User: The target is an ankyrin repeat domain-containing protein from Pseudomonadota.

Target sequence: MFIRQPDHNPEHTRELHAAIRAGKIKALHALIKKGVYVDGTAFDLVRGHMPKQEERLRDHQRKTYYA

Starting antibody Fv, numbered sequentially along each chain: VH: QVQLKESGPGLVAPSQSLSITCTVSGFSLTSYGVNWVRQPPGKGLEWLGMIWLDDEKGYNSALKSRLSISKDNSKSQVFLKMNSLHTDDTARYYCAREEKFSMSYWGQGTTLTVSS VL: DIQMTQSPASLSASVGETVTITCRASGNIDDNLAWYQQKQGKSPQLLVYYASNLADGVPSRFSGSGSGTQYSLKINSLQPEDFGSYYCQHGNDAPYTFGGGTKLEIK

Computed backbone of the complex, before any changes:
């Protein structure tokens, strides 16, 4: 159950994935702050490339959408 | 155990096309991307391109018009194609696993000679 | 595209000495910098990722440092097996690029 309706816009999802592939940590956080949904592909990319960010993103998703 | 192995034609004439296959084991191409790197004899390393786990691609800007990278996840294979070969394309070609924006595991490489 | 300027191009040192190799990026790469060792006739091997993290199995005499556009690889107490070529590589937004390399010769 989501407390807040996530943004599933495909263009925003593509921007999120691109920021992760580019290693642009600030851009990643800006997109998440705007409410872009962190999908399964985004977590897969983060896990392989930004491991410090994986836990932060899971914590954000838990607090924002499932609290 | 993570392994990558390149296989290619060895000798190719100028103006022809190159096709090299990288066969991987010990990991899934759905979990890691793969880079292509070449090294001309006696020279340094040159990044050619990569394919990400989600099939997105990146290419060396100077070579982009001649390069194509693809993969088959079920066969654990990554493919490098290069058109319009020149003698300057003579090099050892490597594939390497993408991890943390670095290349953690490398194949032993395969040599391409472009000669008449 | 970001270009990597690596120096020196070649270096000679004795066993037991400490050496430093440097790379400068043409733009900020936010610590997305890797170092590789290539022994003659072999594939490159990853030494350092994210500027300062040692890859698994790399001896602690190797260390990476730097930030922004300036990065260094330091080898303490040089051993005979350390000779070969060293390359830096940035991973900040494709395309990636390598430095020109440093050939390390041991006297």
């Amino acid at each position: 159950m989501f407390i807040r309706q996530p943004d599933h816009n495909p263009e925003h999802t593509r921007e999120l994935h691109a920021a992760i592939r580019a290693g642009k940590i600030k851009a990643l956080h800006a997109l998440i702050k705007k409410g872009v949904y962190v999908d399964g592909t985004a977590f897969d990319l983060v896990r392989g490339h930004m491991p410090k960010q994986e836990e932060r993103l899971r914590d954000h998703q838990r607090k924002t959408y499932y609290a | 155990q993570v392994q990558l192995k390149e296989s290619g034609p060895g000798l190719v004439a100028p103006s022809q096309s190159l096709s090299i296959t990288c066969t991987v084991s010990g990991f899934s191409l759905t979990s890691y991307g793969v880079n292509w790197v070449r090294q001309p004899p006696g020279k340094g390393l040159e990044w050619l391109g990569m394919i990400w786990l989600d099939d997105e691609k990146g290419y060396n800007s100077a070579l982009k018009s001649r390069l194509s990278i693809s993969k088959d996840n079920s066969k654990s294979q990554v493919f490098l194609k290069m058109n319009s070969l020149h003698t300057d394309d003579t090099a050892r070609y490597y594939c390497a696993r993408e991890e943390k924006f670095s290349m953690s595991y490398w194949g032993q490489g395969t040599t391409l000679t472009v000669s008449s | 595209d970001i270009q990597m300027t690596q120096s020196p191009a070649s270096l000679s040192a004795s066993v037991g000495e400490t050496v430093t190799i440097t790379c400068r990026a043409s733009g900020n790469i936010d610590d997305n910098l890797a170092w590789y060792q290539q022994k003659q006739g072999k594939s490159p091997q990853l030494l350092v990722y994210y500027a300062s993290n040692l890859a698994d199995g790399v001896p602690s005499r190797f260390s990476g440092s730097g930030s922004g556009t300036q990065y260094s690889l330091k080898i303490n107490s040089l051993q005979p097996e350390d000779f070969g070529s060293y390359y830096c590589q940035h991973g900040n937004d494709a395309p990636y690029t390598f430095g020109g390399g440093t050939k390390l010769e041991i006297k």

Reply: All structures and outcomes here are computational predictions, plausible but not measured by experiment.

User: What does heavy L53F + heavy E98L + light N92D do?

Reply: Heavy L53 rests on target D44 and L45, heavy E98 meets target H49, and light N92 grazes target A22. The combination is expected to hurt. The model cannot place this candidate reliably, so the cause is unclear.

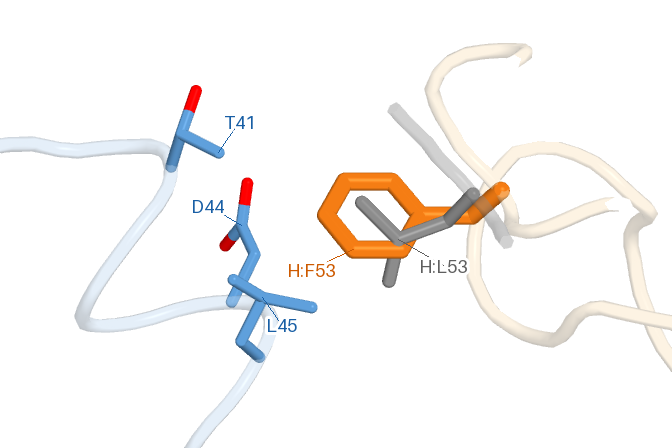
Heavy L53F near target T41, D44 and L45, with old side chains gray, new ones orange and target residues blue. These views use one predicted model apiece and draw its polar contacts as dashes; the text follows the consensus of the predictions, so the two can differ.

User: And heavy L53F + heavy F101N?

Reply: Heavy F101, in CDR-H3, lies against target G23, H49 and M50. Predicted binding is much weaker, with no dependable pose. Small, polar asparagine may cover that patch poorly, though both edits could contribute.

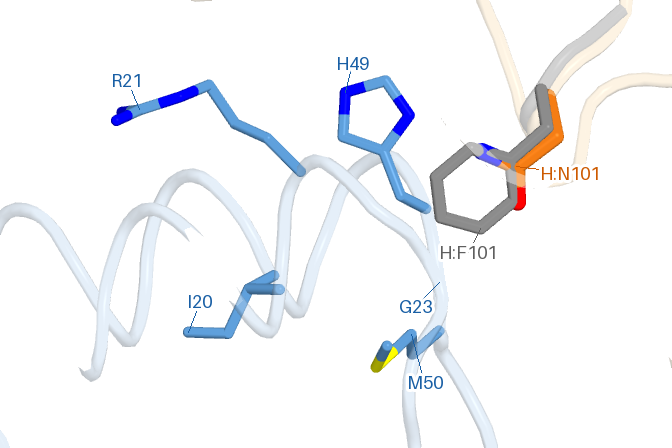
Heavy F101N, overlaid on the baseline pose, near target G23, H49 and M50.

User: Suppose the ring stays, with heavy F101Y + heavy M103A?

Reply: Unlike heavy F101, heavy M103 has no lasting target contact. This pair is expected to hurt, and its placement is uncertain. The hydroxyl may fit badly, or alanine may leave the loop less supported.

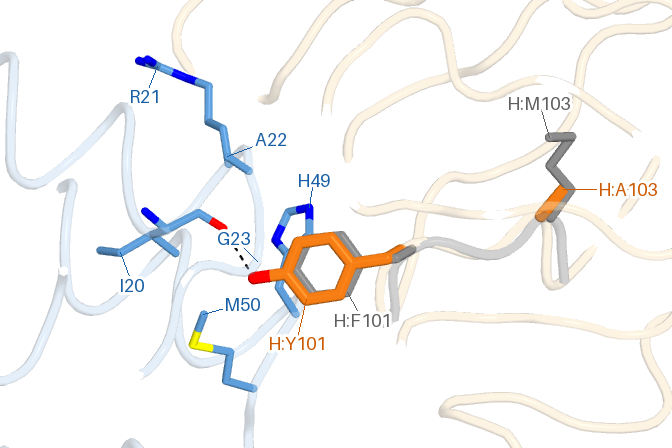
Heavy F101Y + heavy M103A, with target G23, H49 and M50.

User: What about heavy L53F + heavy K100V?

Reply: Heavy K100 makes a backbone-to-backbone hydrogen bond with target G48. The candidate is predicted to bind far more weakly and finds no clear position. Valine keeps those backbone atoms, but its branching could alter the loop's shape.

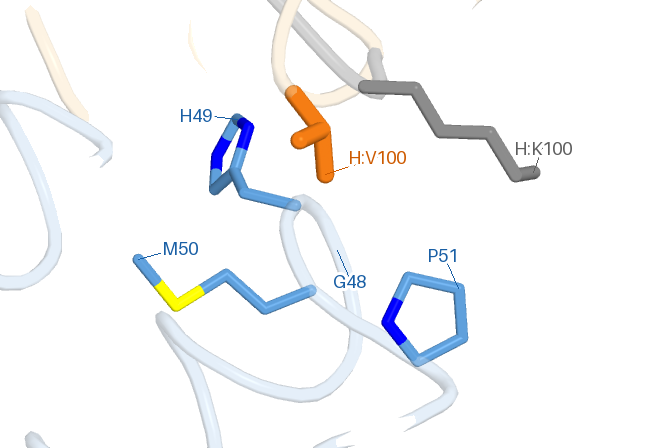
Heavy K100V, overlaid on the baseline pose, near target G48 and H49.

User: How does light Y50F + light N92R fare?

Reply: Light Y50, in CDR-L2, hydrogen-bonds to the backbone of target H49, while light N92 hardly reaches target A22. A large loss in binding is predicted, without a trustworthy pose. Phenylalanine lacks the hydroxyl, and arginine adds positive charge against an already basic target; either might matter.

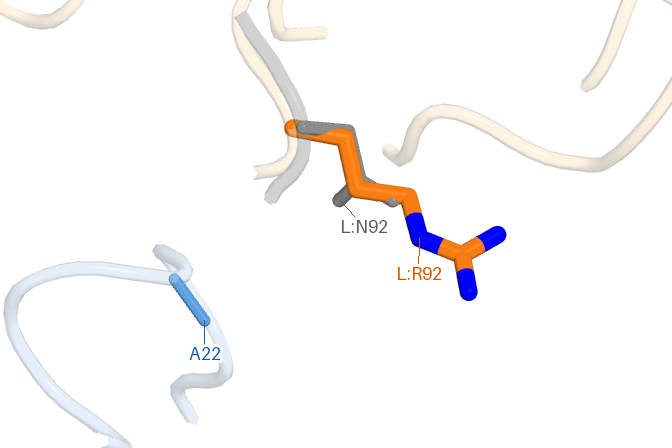
Light N92R, overlaid on the baseline pose, beside target A22.

User: Does heavy K100Y + heavy F101M suit the target?

Reply: These neighbours supply the bond to target G48 and the ring against target H49 and M50. Replacing them is expected to hurt badly. No pose is convincing, but flexible methionine may be a poor substitute for a flat ring.

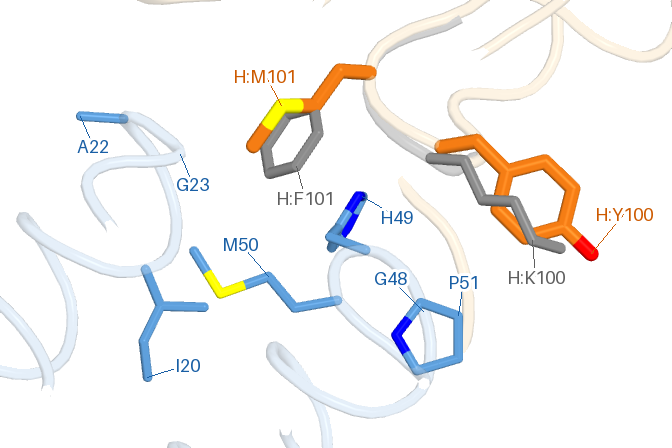
Heavy K100Y + heavy F101M, overlaid on the baseline pose, near target G48, H49 and M50.

User: And heavy L53Y + heavy K100N?

Reply: The leucine touches target D44 and L45, and the lysine bonds to target G48. Much weaker binding is predicted. With the placement unresolved, contacts offer no explanation.

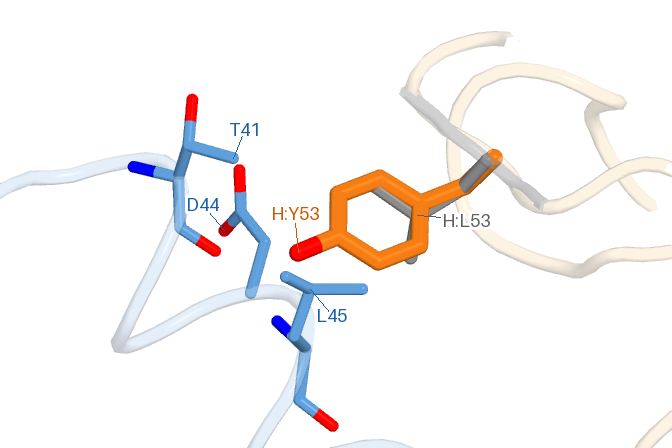
Heavy L53Y, overlaid on the baseline pose, near target T41, D44 and L45.

User: What happens with heavy E99N + heavy K100R + heavy F101V?

Reply: Heavy E99 brushes target G48 and H49, beside the two CDR-H3 contacts just discussed. The trio is expected to hurt greatly and yields no reliable pose. Losing both an acid and a ring could be costly here.

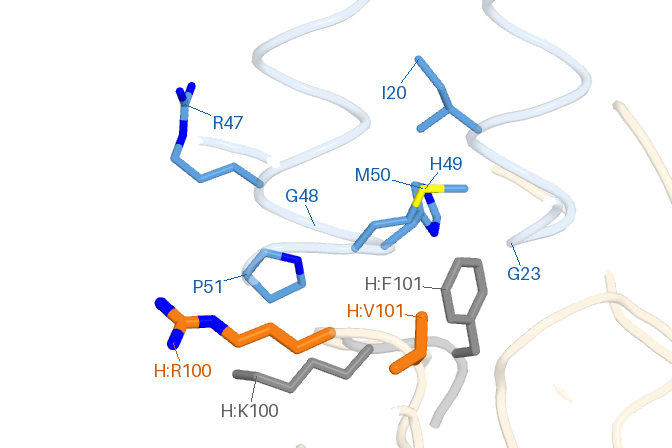
Heavy K100R + heavy F101V, near target G48, H49 and M50.

User: How about heavy E98S + heavy F101W + light D93I?

Reply: Both heavy residues touch target H49. Light D93 sits against target A22, bonds to its backbone and forms a salt bridge with target K24. The candidate is predicted to bind more weakly. Its pose is uncertain, though two lost acids or tryptophan's bulk might be responsible.

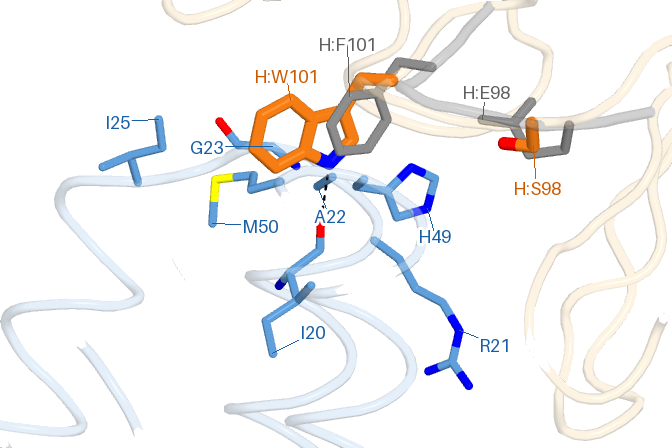
Heavy E98S + heavy F101W, near target G23, H49 and M50.

User: What does heavy L53F + heavy K100D + light N92D give?

Reply: The original residues respectively touch target D44 and L45, bond to target G48, and graze target A22. This set is predicted to bind far more tightly, and it becomes the baseline.

The pose shifts. Heavy F53 now lies on target G48 and H49. Heavy D100 bonds backbone to backbone with target H49, presses against M50 and K52, and hydrogen-bonds to the K52 backbone. Light D92 forms a salt bridge with target K24. Heavy E99 gains target P51 and K52, and heavy F101 gains target A22. In exchange, heavy W52 leaves target R21, and heavy D54 loses target T41 and its salt bridge to R21.

Added negative charge plausibly suits this lysine-rich surface. Heavy L53F and light N92D both appeared in a losing candidate, which points toward heavy K100D, but that edit is never tested alone.

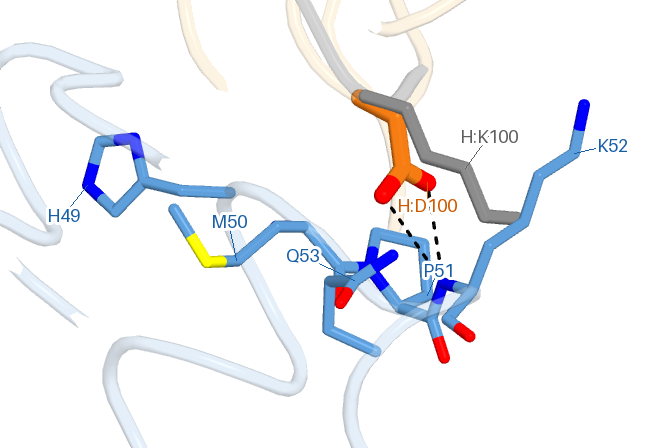
Heavy K100D, with the old binder overlaid on the new pose, near target H49, M50 and K52.

User: From there, what about heavy W52F + heavy F101Y + light Y96F?

Reply: Heavy W52 touches target H49, heavy F101 spans target R21 to G23 plus H49 and M50, and light Y96 makes no persistent contact. The edits are expected to hurt considerably. Yet heavy F52 keeps target H49, and heavy Y101 adds hydrogen bonds to H49 and the backbones of target I20, R21 and G23. Heavy D100 gains target P51, heavy E99 loses target K52, and light F96 stays out of contact. These changes do not explain the drop, and extra hydrogen bonds evidently guarantee nothing.

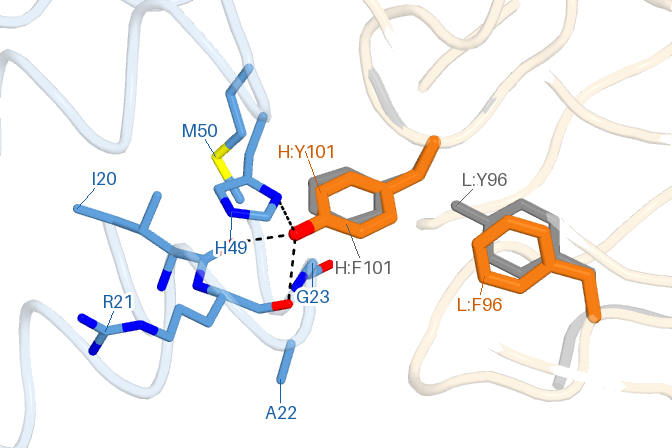
Heavy F101Y + light Y96F, with target I20, R21, G23 and H49.

User: And heavy S31A + light Y49F + light Y50G?

Reply: Heavy S31 skims target G48. Light Y49, a framework residue, leans on target K52, and light Y50 now covers target I25 and Q53. Predicted binding falls sharply, with no settled pose. Glycine removes an entire ring, a plausible but unisolated cause.

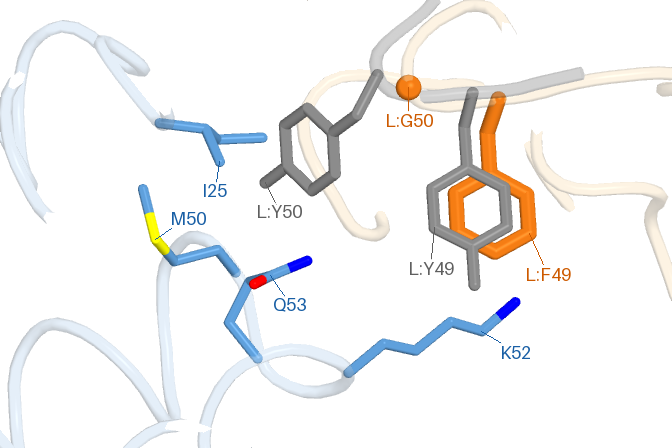
Light Y49F + light Y50G, near target I25, K52 and Q53.

User: Would heavy S31N + light Y49D work?

Reply: Again the old contacts are a faint one with target G48 and a ring against target K52. The pair is expected to hurt substantially and cannot be positioned with confidence. An acid near a lysine sounds attractive, but short aspartate may not replace tyrosine's broad surface.

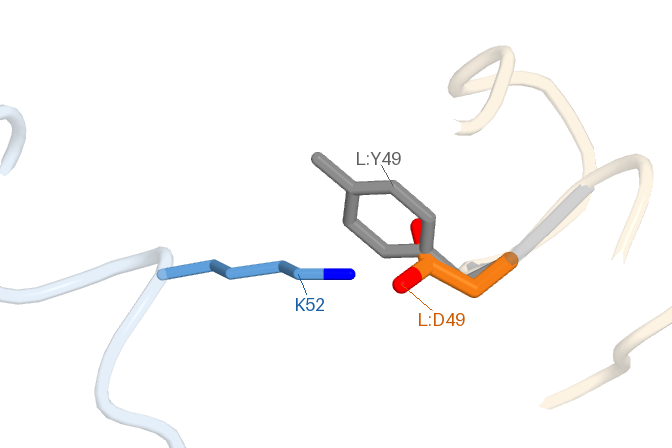
Light Y49D, overlaid on the baseline pose, beside target K52.

User: What of heavy D100V + light Y50M + light D92Q?

Reply: Heavy D100 engages target H49, M50 and K52, light Y50 covers target I25 and Q53, and light D92 pairs with target K24. The candidate is predicted to bind much more weakly. No firm pose emerges, but removing both acids that face target lysines probably contributes.

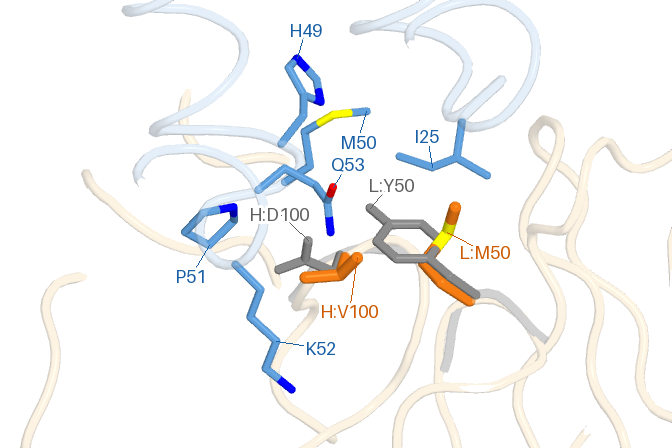
Heavy D100V + light Y50M, overlaid on the baseline pose, near target I25, M50, K52 and Q53.

User: How does heavy D54E + light Y50L + light D93E compare?

Reply: Heavy D54 no longer holds the target, light Y50 meets target I25 and Q53, and light D93 contacts target A22, including its backbone. These edits are expected to hurt a great deal, leaving the placement doubtful. Charge is unchanged, so the lost ring or longer acids may be responsible.

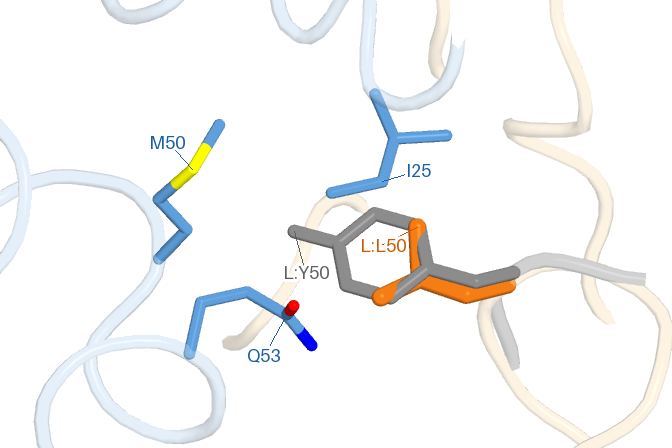
Light Y50L, overlaid on the baseline pose, near target I25, M50 and Q53.

User: And heavy E99D + light D30W + light D31Y?

Reply: Heavy E99 lies along target P51 and K52. In CDR-L1, light D30 touches target K24 and K26 and hydrogen-bonds to the backbones of I25, K26 and A27; light D31 also touches target K26. Far weaker binding is predicted, with no credible pose. Bulky rings probably cannot reproduce that compact acidic fit.

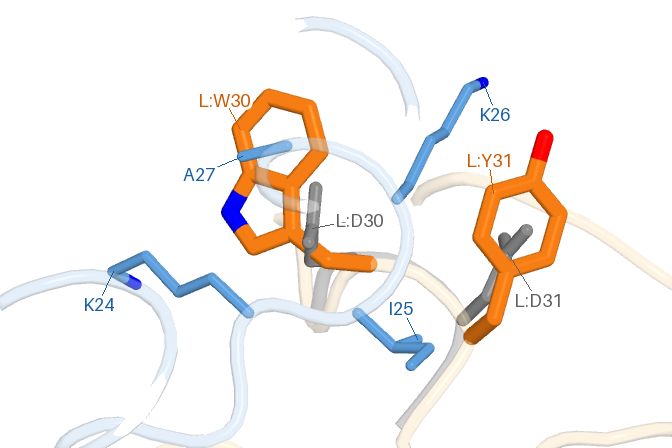
Light D30W + light D31Y, overlaid on the baseline pose, near target K24 to A27.

User: What about light D30L + light D93E?

Reply: These aspartates bond to the target backbone, at I25 to A27 and at A22 respectively. Changing them is expected to hurt severely. The pose is undetermined, but leucine's side chain cannot accept hydrogen bonds, which may matter at light 30.

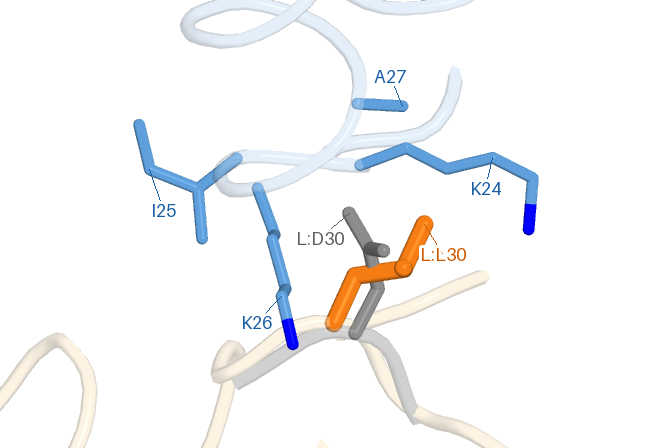
Light D30L, overlaid on the baseline pose, near target K24 to A27.

User: What does light Y50F + light D93S do?

Reply: Light Y50 rests on target I25 and Q53, and light D93 sits against target A22 with a backbone bond. The pair is expected to help and becomes the baseline. Light F50 keeps both contacts and adds target M50. Light S93 packs less but retains the backbone bond, while heavy D100 gains a hydrogen bond to target Q53.

Phenylalanine may suit the nonpolar I25 and M50. Light Y50F appeared in an earlier losing candidate, but with light N92R and from the original pose, where tyrosine made a hydrogen bond. Neither edit can take sole credit.

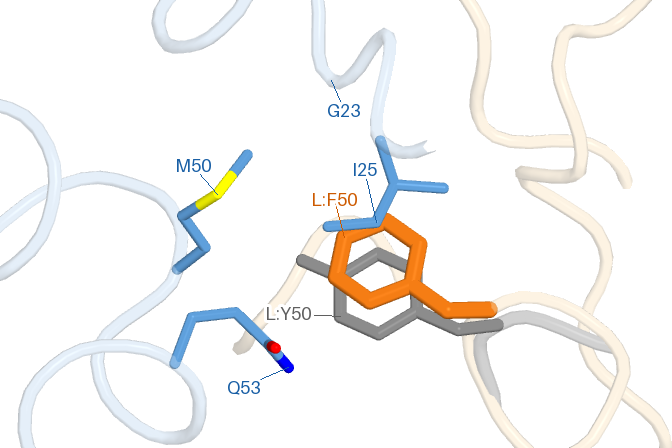
Light Y50F, near target I25, M50 and Q53.

User: Which design is best overall?

Reply: The one carrying heavy L53F + heavy K100D + light Y50F + light N92D + light D93S. It is predicted to bind far more tightly than the start, with moderate confidence in its interface.

Final sequence: VH: QVQLKESGPGLVAPSQSLSITCTVSGFSLTSYGVNWVRQPPGKGLEWLGMIWFDDEKGYNSALKSRLSISKDNSKSQVFLKMNSLHTDDTARYYCAREEDFSMSYWGQGTTLTVSS VL: DIQMTQSPASLSASVGETVTITCRASGNIDDNLAWYQQKQGKSPQLLVYFASNLADGVPSRFSGSGSGTQYSLKINSLQPEDFGSYYCQHGDSAPYTFGGGTKLEIK

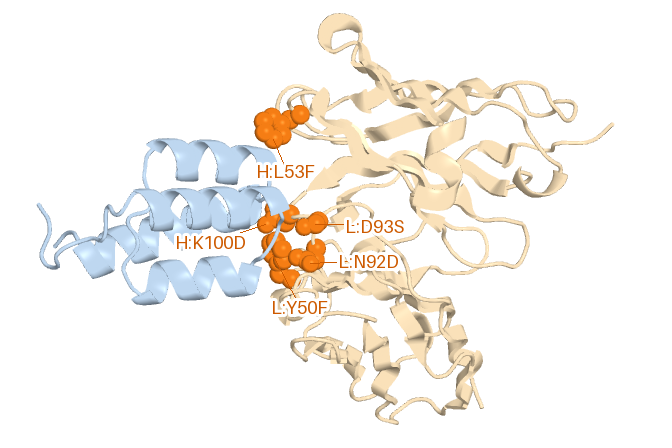
The final complex, with the target pale blue, the binder pale orange and changed side chains as orange spheres.

User: So what does this target want from a binder?

Reply: The predictions favor acids facing its lysines: light D30, D31 and D92 at target K24 and K26, and heavy E99 and D100 at target K52. Light D30 and heavy D100 also hydrogen-bond to the target backbone, as do light N32 at G23 and light S93 at A22.

They also favor rings: heavy W52, F53 and F101 around target H49, light F50 on target I25 and M50, and light Y49 against target K52.

They disfavor candidates that replace heavy F101, remove the ring at light 50, put hydrophobic residues at light 30 or heavy 100, or place arginine at light 92. Because edits always come in groups, each single-position preference remains an inference.